# Editing a minibinder against SarZ

SarZ from Ligilactobacillus acidipiscis is a helix-turn-helix transcriptional regulator. The site lay mostly along a helical stretch near the start of the target chain, where aromatic and aliphatic side chains mix with polar and charged ones.

Target sequence: MNGKKDYELSSVESEFCFAIYFTERSLAKFFSKILKEFKLTFTQYVTLLILWQEQKPVKMSEITSHLQLGYGTTSPLFKRMGKNEWITRNYSPEDKRKVYIELTEKAKKRSSMNALKNI

Starting binder, 92 residues: MSYESMKELYQEYAEILKRNLRRGIRAAEKLVKAGIKDPERREIIISGLESMASVARLLLKGAREFGEPDEEIRELRSILRQIESLIRRLRQ

Computed backbone of the complex, before any changes:
């Protein structure tokens, strides 16, 4: 295939990648504006949705994997969510590295939780 | 935030997202027409199209939630169908 044809395909691939990037960026901005009223980051919001869907304690590592984040990033996130009474962190008595996360009873009853579920 | 404020925010970002979805559709149509022979590259493009479809479905959910006109719902359905058609063509 000649160099002009390869260049044109590479340019079109770049156009596609930029469309994806700008779509994702615009979506993130949209959610940030909605979540500002709840004082939540997008990552915290997704964490809450996962916990609401599961209706049981979920391994911290499973949530971290869903969010595609490292433990260094997720530990402060969960600590703040706990301080704000959205979740509890429960350590396995057999292995302290196994941490389970669940919604508090207060969080389940918050009117803001009902609003977040409907987003 | 009130219902009306959320509806206005949805309308603003729906226009931005639709514009970028249409741009992505046009680029993907060119890629499908040119033919993608490398299976690994093909899967990357399919993955991007699946992301676009998820956004289109989210916009459809919002359009129904906020009572957007039937014309808007038809437009979003058309966008979603085009994305799904591109995915099918790449998987044939």
């Amino acid at each position: 295939m000649n160099g002009k044809k390869d260049y044109e395909l590479s340019s079109v691939e770049s156009e596609f990648c930029f469309a994806i990037y700008f779509t994702e960026r615009s979506l993130a901005k949209f959610f940030s504006k909605i979540l500002k009223e709840f004082k939540l980051t997008f990552t915290q919001y997704v964490t809450l949705l996962i916990l609401w869907q599961e209706q049981k304690p979920v391994k911290m590592s499973e949530i971290t994997s869903h969010l595609q984040l490292g433990y260094g990033t997720t530990s402060p996130l969960f600590k703040r969510m706990g301080k704000n009474e959205w979740i509890t962190r429960n350590y396995s008595p057999e292995d302290k590295r196994k941490v389970y996360i669940e919604l508090t009873e207060k969080a389940k009853k918050r009117s803001s939780m009902n609003a977040l579920k409907n987003i | 935030m009130s219902y009306e404020s959320m509806k206005e925010l949805y309308q603003e970002y729906a226009e931005i997202l639709k514009r970028n979805l249409r741009r992505g559709i046009r680029a993907a149509e060119k890629l499908v027409k040119a033919g993608i022979k490398d299976p690994e590259r093909r899967e990357i493009i399919i993955s991007g199209l699946e992301s676009m479809a998820s956004v289109a479905r989210l916009l459809l959910k919002g359009a129904r939630e906020f009572g957007e006109p039937d014309e808007e719902i038809r437009e979003l359905r058309s966008i979603l169908r085009q994305i799904e058609s591109l995915i099918r063509r790449l998987r044939q």

Nothing here was measured at the bench: all structures and binding outcomes were computational predictions. Each variant was compared with the parent sequence, meaning the best design up to that point, and its edits were carried forward only if it came out ahead. Edits always refer to the binder.

## Y10K + Y13F + L31H

All three positions sat on the binder's first helix. Y10 grazed target F30, Y13 lay against target S26, K29, F30 and K33 while hydrogen bonding to K33, and L31 covered target V12, E13 and F16.

This variant came out far behind in the prediction, with no reliable pose. Removing the Y13 hydroxyl or putting polar histidine on a largely greasy patch could each have hurt, but the effects could not be separated.

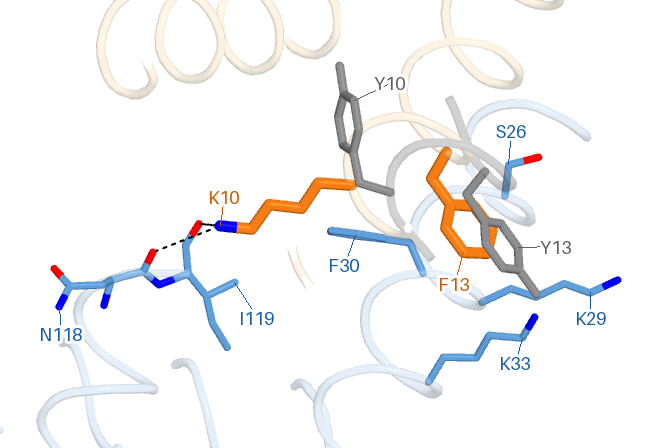
Y13F and Y10K near target S26, K29, F30, K33, N118 and I119, with old side chains gray, new ones orange and target residues blue. Dashes in these pictures mark polar contacts in a single prediction; the text goes by what most predictions agree on, which may be fewer bonds.

## Y13T + R41N + L49V

Besides replacing the Y13 ring that lay on target F30 and K33, this changed two second-helix residues: R41, salt-bridged to target E13, and L49, resting on target F16.

A much weaker binder was expected, and the complex could not be modelled with confidence. Every edit shortened a contacting side chain, so the losses may have added up.

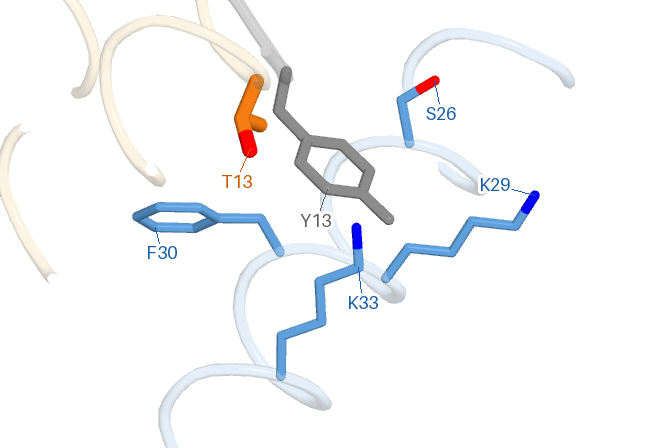
Y13T beside target S26, K29, F30 and K33.

## L17N

Binder L17, in the middle of the first helix, touched target T23, S26 and L27.

Asparagine alone put the design far behind in the prediction and left its placement uncertain. An amide is costly to bury without hydrogen-bond partners, so this spot probably needed a hydrophobic residue.

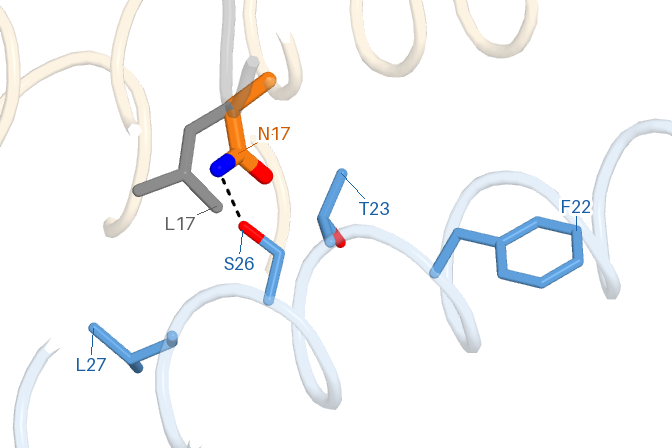
L17N among target F22, T23, S26 and L27.

## Y10R + L31Y

Binder Y10 had only a marginal contact with target F30, whereas L31 sat on target V12, E13 and F16.

The prediction was essentially unchanged. R10 lay against target F30 and hydrogen bonded to the backbone of target I119, Y31 traded the leucine's contacts for target L9, and binder L58 picked up target L27. Gains and losses may have cancelled.

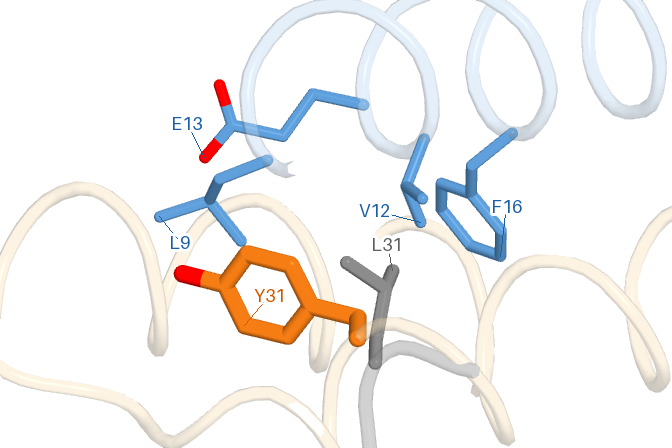
L31Y with target L9, V12, E13 and F16.

## L9N + N20Y

On the first helix, binder L9 nestled against target F30, K33 and I34, and N20 met target F22 and T23.

The pair was expected to bind more weakly, and no dependable pose emerged. Either a polar group in the hydrophobic patch or a bulky ring at position 20 could have been responsible.

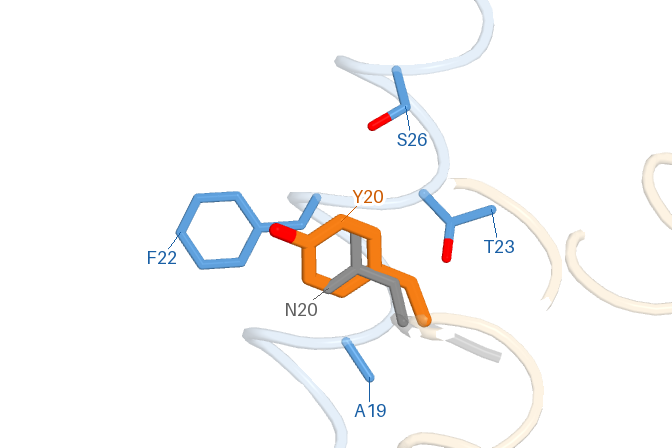
N20Y near target A19, F22, T23 and S26.

## M6E + Y13F + L31Y

Binder M6 leaned on target I34, Y13 hydrogen bonded to target K33, and L31 covered the patch around target F16.

In the prediction this combination fell far behind, without a trustworthy complex. L31Y had been tolerated alongside Y10R, which cast more suspicion on the new charge beside target I34 or the missing tyrosine hydroxyl.

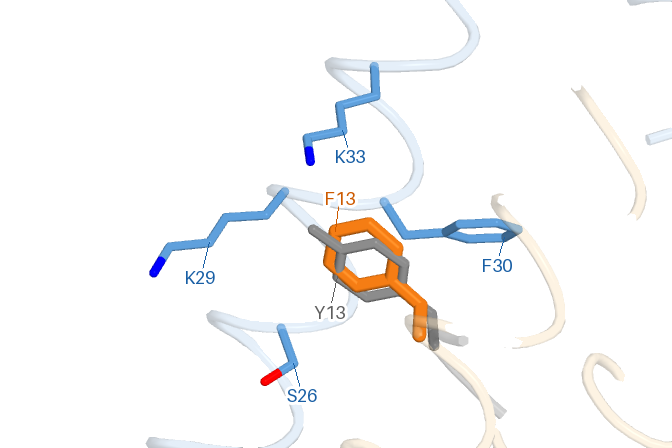
Y13F against target S26, K29, F30 and K33.

## L17I

The leucine touching target T23, S26 and L27 was exchanged for its beta-branched isomer.

This variant came out ahead in the prediction and became the parent sequence. I17 kept target S26 and L27, while binder L21 reached target T23 and Y10 settled onto target F30. Binder M6 lost target I34, and the salt bridge from binder K30 to target E15 disappeared. Isoleucine probably preserved the hydrophobic contact while seating the helix a little differently.

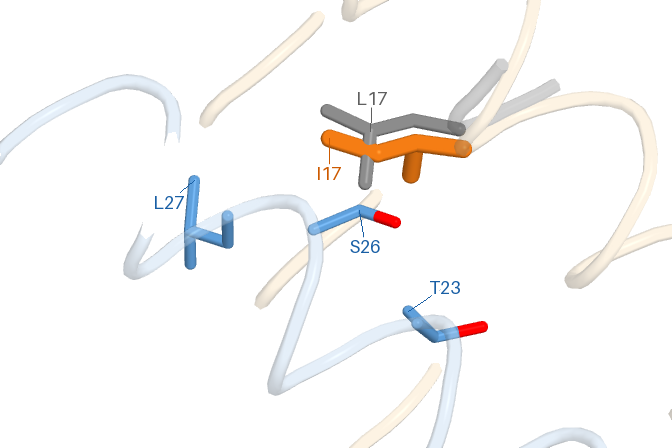
L17I next to target T23, S26 and L27.

## L21K

Binder L21, a turn beyond I17, now rested on target T23.

With lysine there, the design was expected to be a far weaker binder and had no convincing pose. That small contact hardly explained so large a drop. The charge may have been buried at the interface or disturbed the binder's own packing.

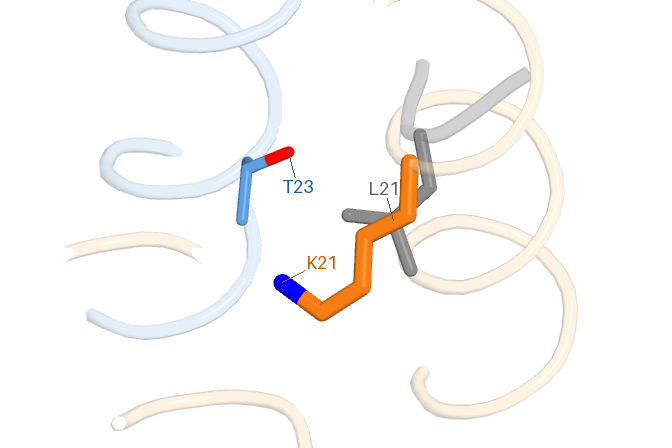
L21K beside target T23.

## I17V + L31Y

Binder I17 contacted target S26 and L27, and L31 still lay on target V12, E13 and F16.

The variant finished far behind in the prediction, and its docking was unresolved. Valine may have been too short to fill the space by target L27, although the tyrosine could also have fitted this parent sequence poorly.

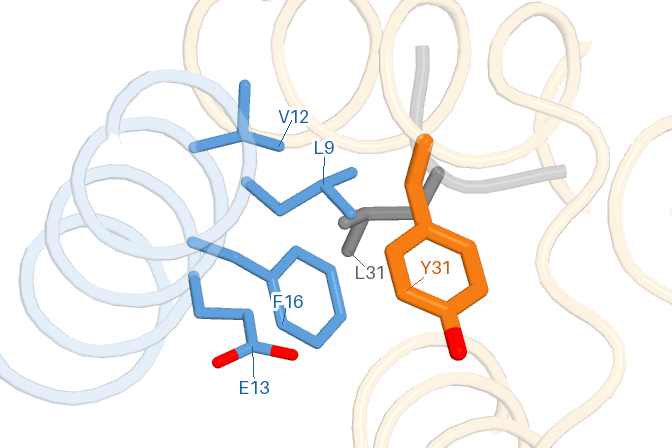
L31Y near target L9, V12, E13 and F16.

## S51K

On the second helix, binder S51 hydrogen bonded to target E24.

Predicted binding stayed about level. K51 only brushed target I20 and E24 and formed no salt bridge, despite the opposite charges. The serine's hydrogen bond apparently mattered little.

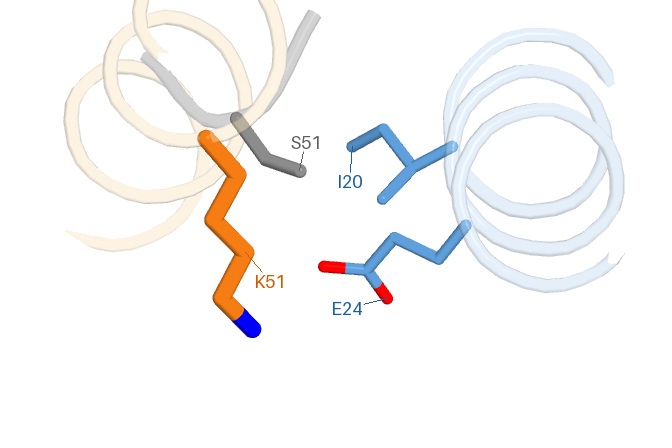
S51K with target I20 and E24.

## M1P + L58I

Binder M1, in the N-terminal loop, touched target E37, and L58 on the second helix touched target L27.

Together the edits were expected to give a stronger binder, and both entered the parent sequence. P1 contacted target E37 and F38 and made a backbone hydrogen bond to target S112, while I58 spanned target L27 and F31. Binder Y3 gained target A115, and M6 gained target I34 and S112. A better-seated terminus, fuller hydrophobic packing or both could have explained the gain.

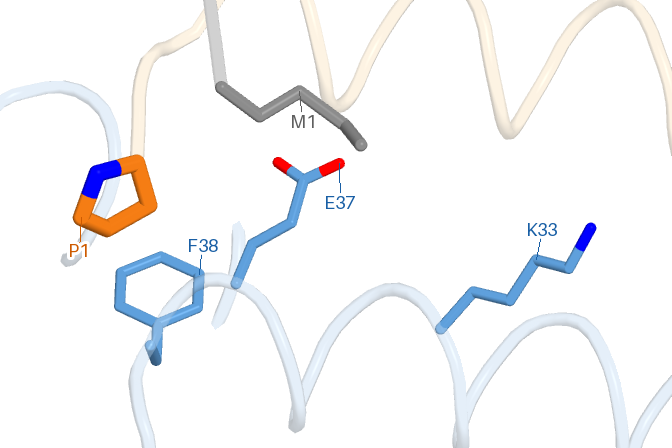
M1P near target K33, E37 and F38.

## A28V + I58V

Binder A28 on the first helix faced target F16, and I58 lay on target L27 and F31.

These edits came out behind in the prediction. Both valines kept those partners, but binder L31 lost target F16 and E65 lost target I119. Extra bulk at 28 may have pushed the helix away, or the shorter residue at 58 may have loosened the packing.

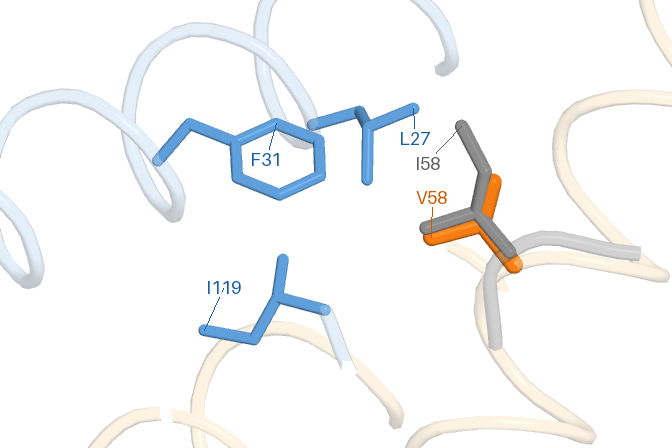
I58V with target L27, F31 and I119.

## L9V + L49M + S51M

Binder L9 sat against target F30, K33 and I34, L49 touched target F16, and S51 bonded to target E24.

The prediction barely separated this variant from the parent sequence. V9 and M49 kept the same partners, M51 lay on target I20 and T23, and binder E12 formed a salt bridge with target K33. Contacts from binder Y3, M6 and L21 to target A115, L116 and T23, respectively, were lost. These positions seemed to accept other hydrophobic shapes.

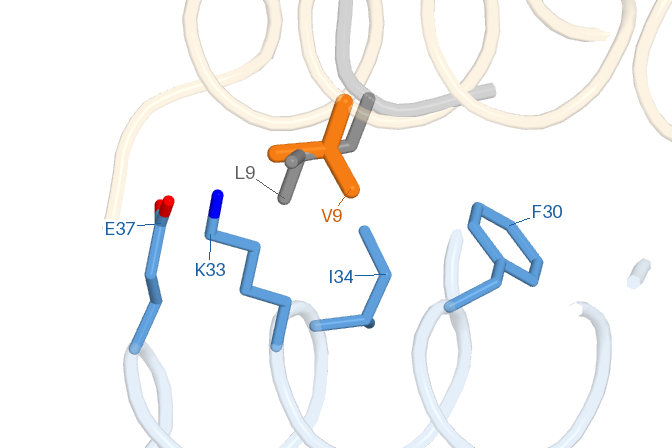
L9V among target F30, K33, I34 and E37.

## A27M

Late in the first helix, binder A27 touched target E15 and F16.

The design was expected to be neither stronger nor weaker. Methionine also reached target V12, and binder R23 met target A19, but binder M6 lost target S112 and F66 lost target A115. There was evidently room for a longer side chain, with no net reward.

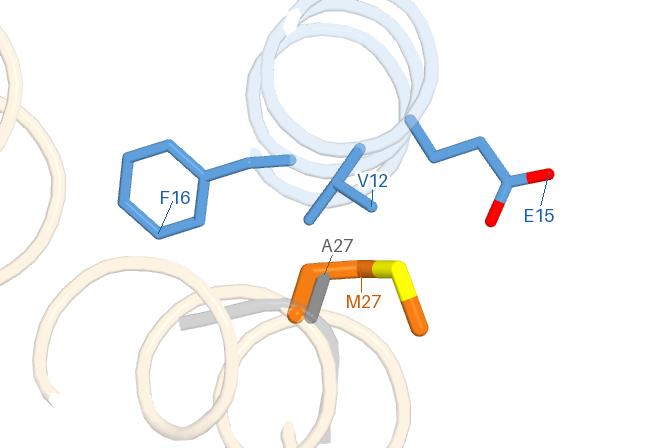
A27M beside target V12, E15 and F16.

## L21V

This edit shortened the binder leucine resting on target T23.

It tied with the parent sequence in the prediction. V21 still touched target T23, though binder M52 lost target F16. Set against the lysine result, this suggested that nonpolar character mattered more than size here.

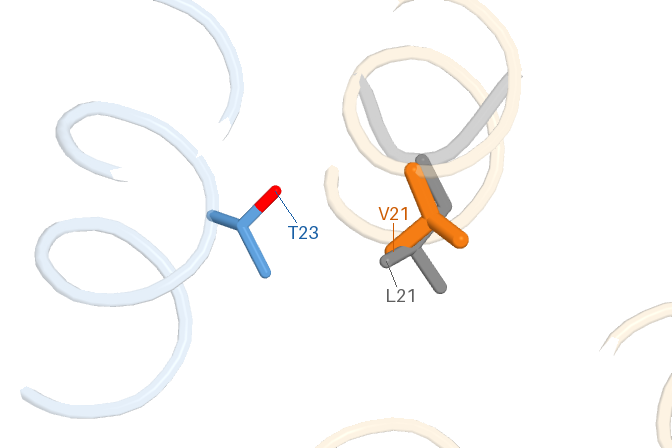
L21V next to target T23.

## Y3V + V55A + E65V

Binder Y3, early in the first helix, touched target A115. On the second helix, V55 contacted target T23 and L27, while E65 lay on target A115 and I119 and hydrogen bonded to target N118.

The trio came out ahead in the prediction and was carried forward. V3 shifted to target S111 and S112, A55 barely reached its old partners, and V65 sat against target A115, N118 and I119. Binder K61 gained target I119, while L21 lost target T23 and F66 lost target A115. Valine plausibly suited the mostly nonpolar patch better than glutamate, but no edit was tested alone.

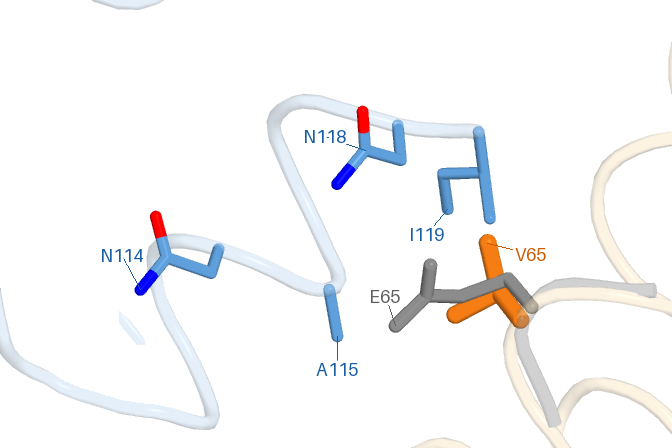
E65V with target N114, A115, N118 and I119.

## M6I + L9W + I17N

Binder M6 by now reached target I34, F38, S112, A115 and L116. L9 contacted target F30, K33 and I34, and I17 contacted target S26 and L27.

Much weaker binding was expected, with no credible pose. Asparagine at 17 had already been very damaging alone, making it a likely cause, though the other edits may have contributed.

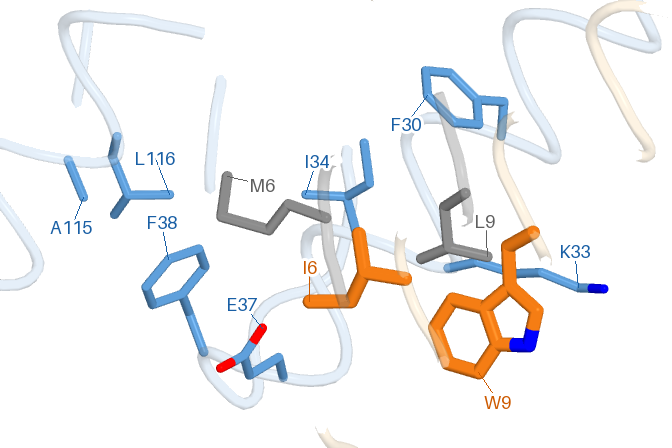
M6I and L9W near target F30, K33, I34, E37, F38, A115 and L116.

## R23K

Binder R23 on the first helix skimmed target F18, A19 and F22.

The prediction hardly moved. K23 just grazed target A19, and binder F66 picked up target I119. A conservative swap at so peripheral a position probably had little to change.

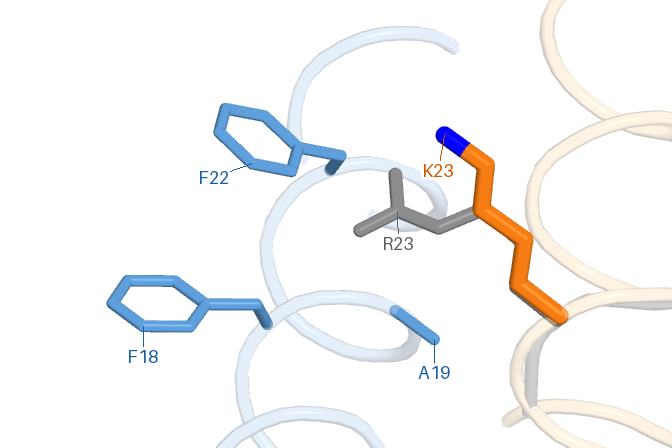
R23K near target F18, A19 and F22.

## M6I

Binder M6 bridged target I34 and F38 on one side and target S112, A115 and L116 on the other.

Isoleucine alone was expected to make a weaker binder. I6 kept only target I34 and F38, and binder S5 lost its hydrogen bond to target E37, although binder F66 gained target A115 and I119. The shorter, branched side chain apparently could not span the gap as methionine had.

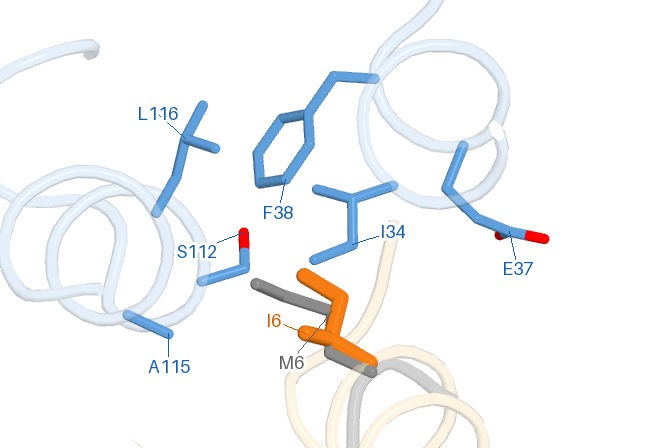
M6I among target I34, E37, F38, S112, A115 and L116.

## The final design

The best design carried M1P + Y3V + L17I + V55A + L58I + E65V. It came out far ahead of the start in the prediction, with a confidently modelled interface.

Final sequence: PSVESMKELYQEYAEIIKRNLRRGIRAAEKLVKAGIKDPERREIIISGLESMASAARILLKGARVFGEPDEEIRELRSILRQIESLIRRLRQ

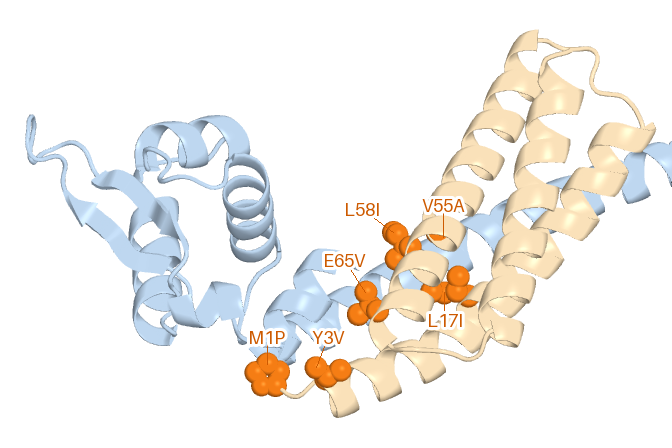
The whole final complex, with the target pale blue, the binder pale orange and side chains that differ from the start as orange spheres.

## What this target wants from a binder

The predictions favored hydrophobic packing along two binder helices, with the clearest evidence coming from single edits. Binder position 17, against target S26 and L27, did best with isoleucine. Position 6 preferred methionine, which reached from target I34 and F38 to A115 and L116. Position 21 accepted leucine or valine.

Edits made in groups gave softer support for proline at 1, valine at 3, alanine at 55, isoleucine at 58 against target L27 and F31, and valine at 65 against target A115 and I119. Binder L9 and Y13 covered target F30, while A27, A28, L31, I45 and L49 surrounded target F16. Every variant that replaced Y13 fell far behind in the prediction, though always with other edits present. Positions 23, 27 and 51 tolerated the substitutions tried.

Above all, the predictions argued against asparagine at 17, lysine at 21 and isoleucine at 6. Less certainly, they disfavored polar residues at 6 and 9, valine at 17 and extra bulk at 20 or 28.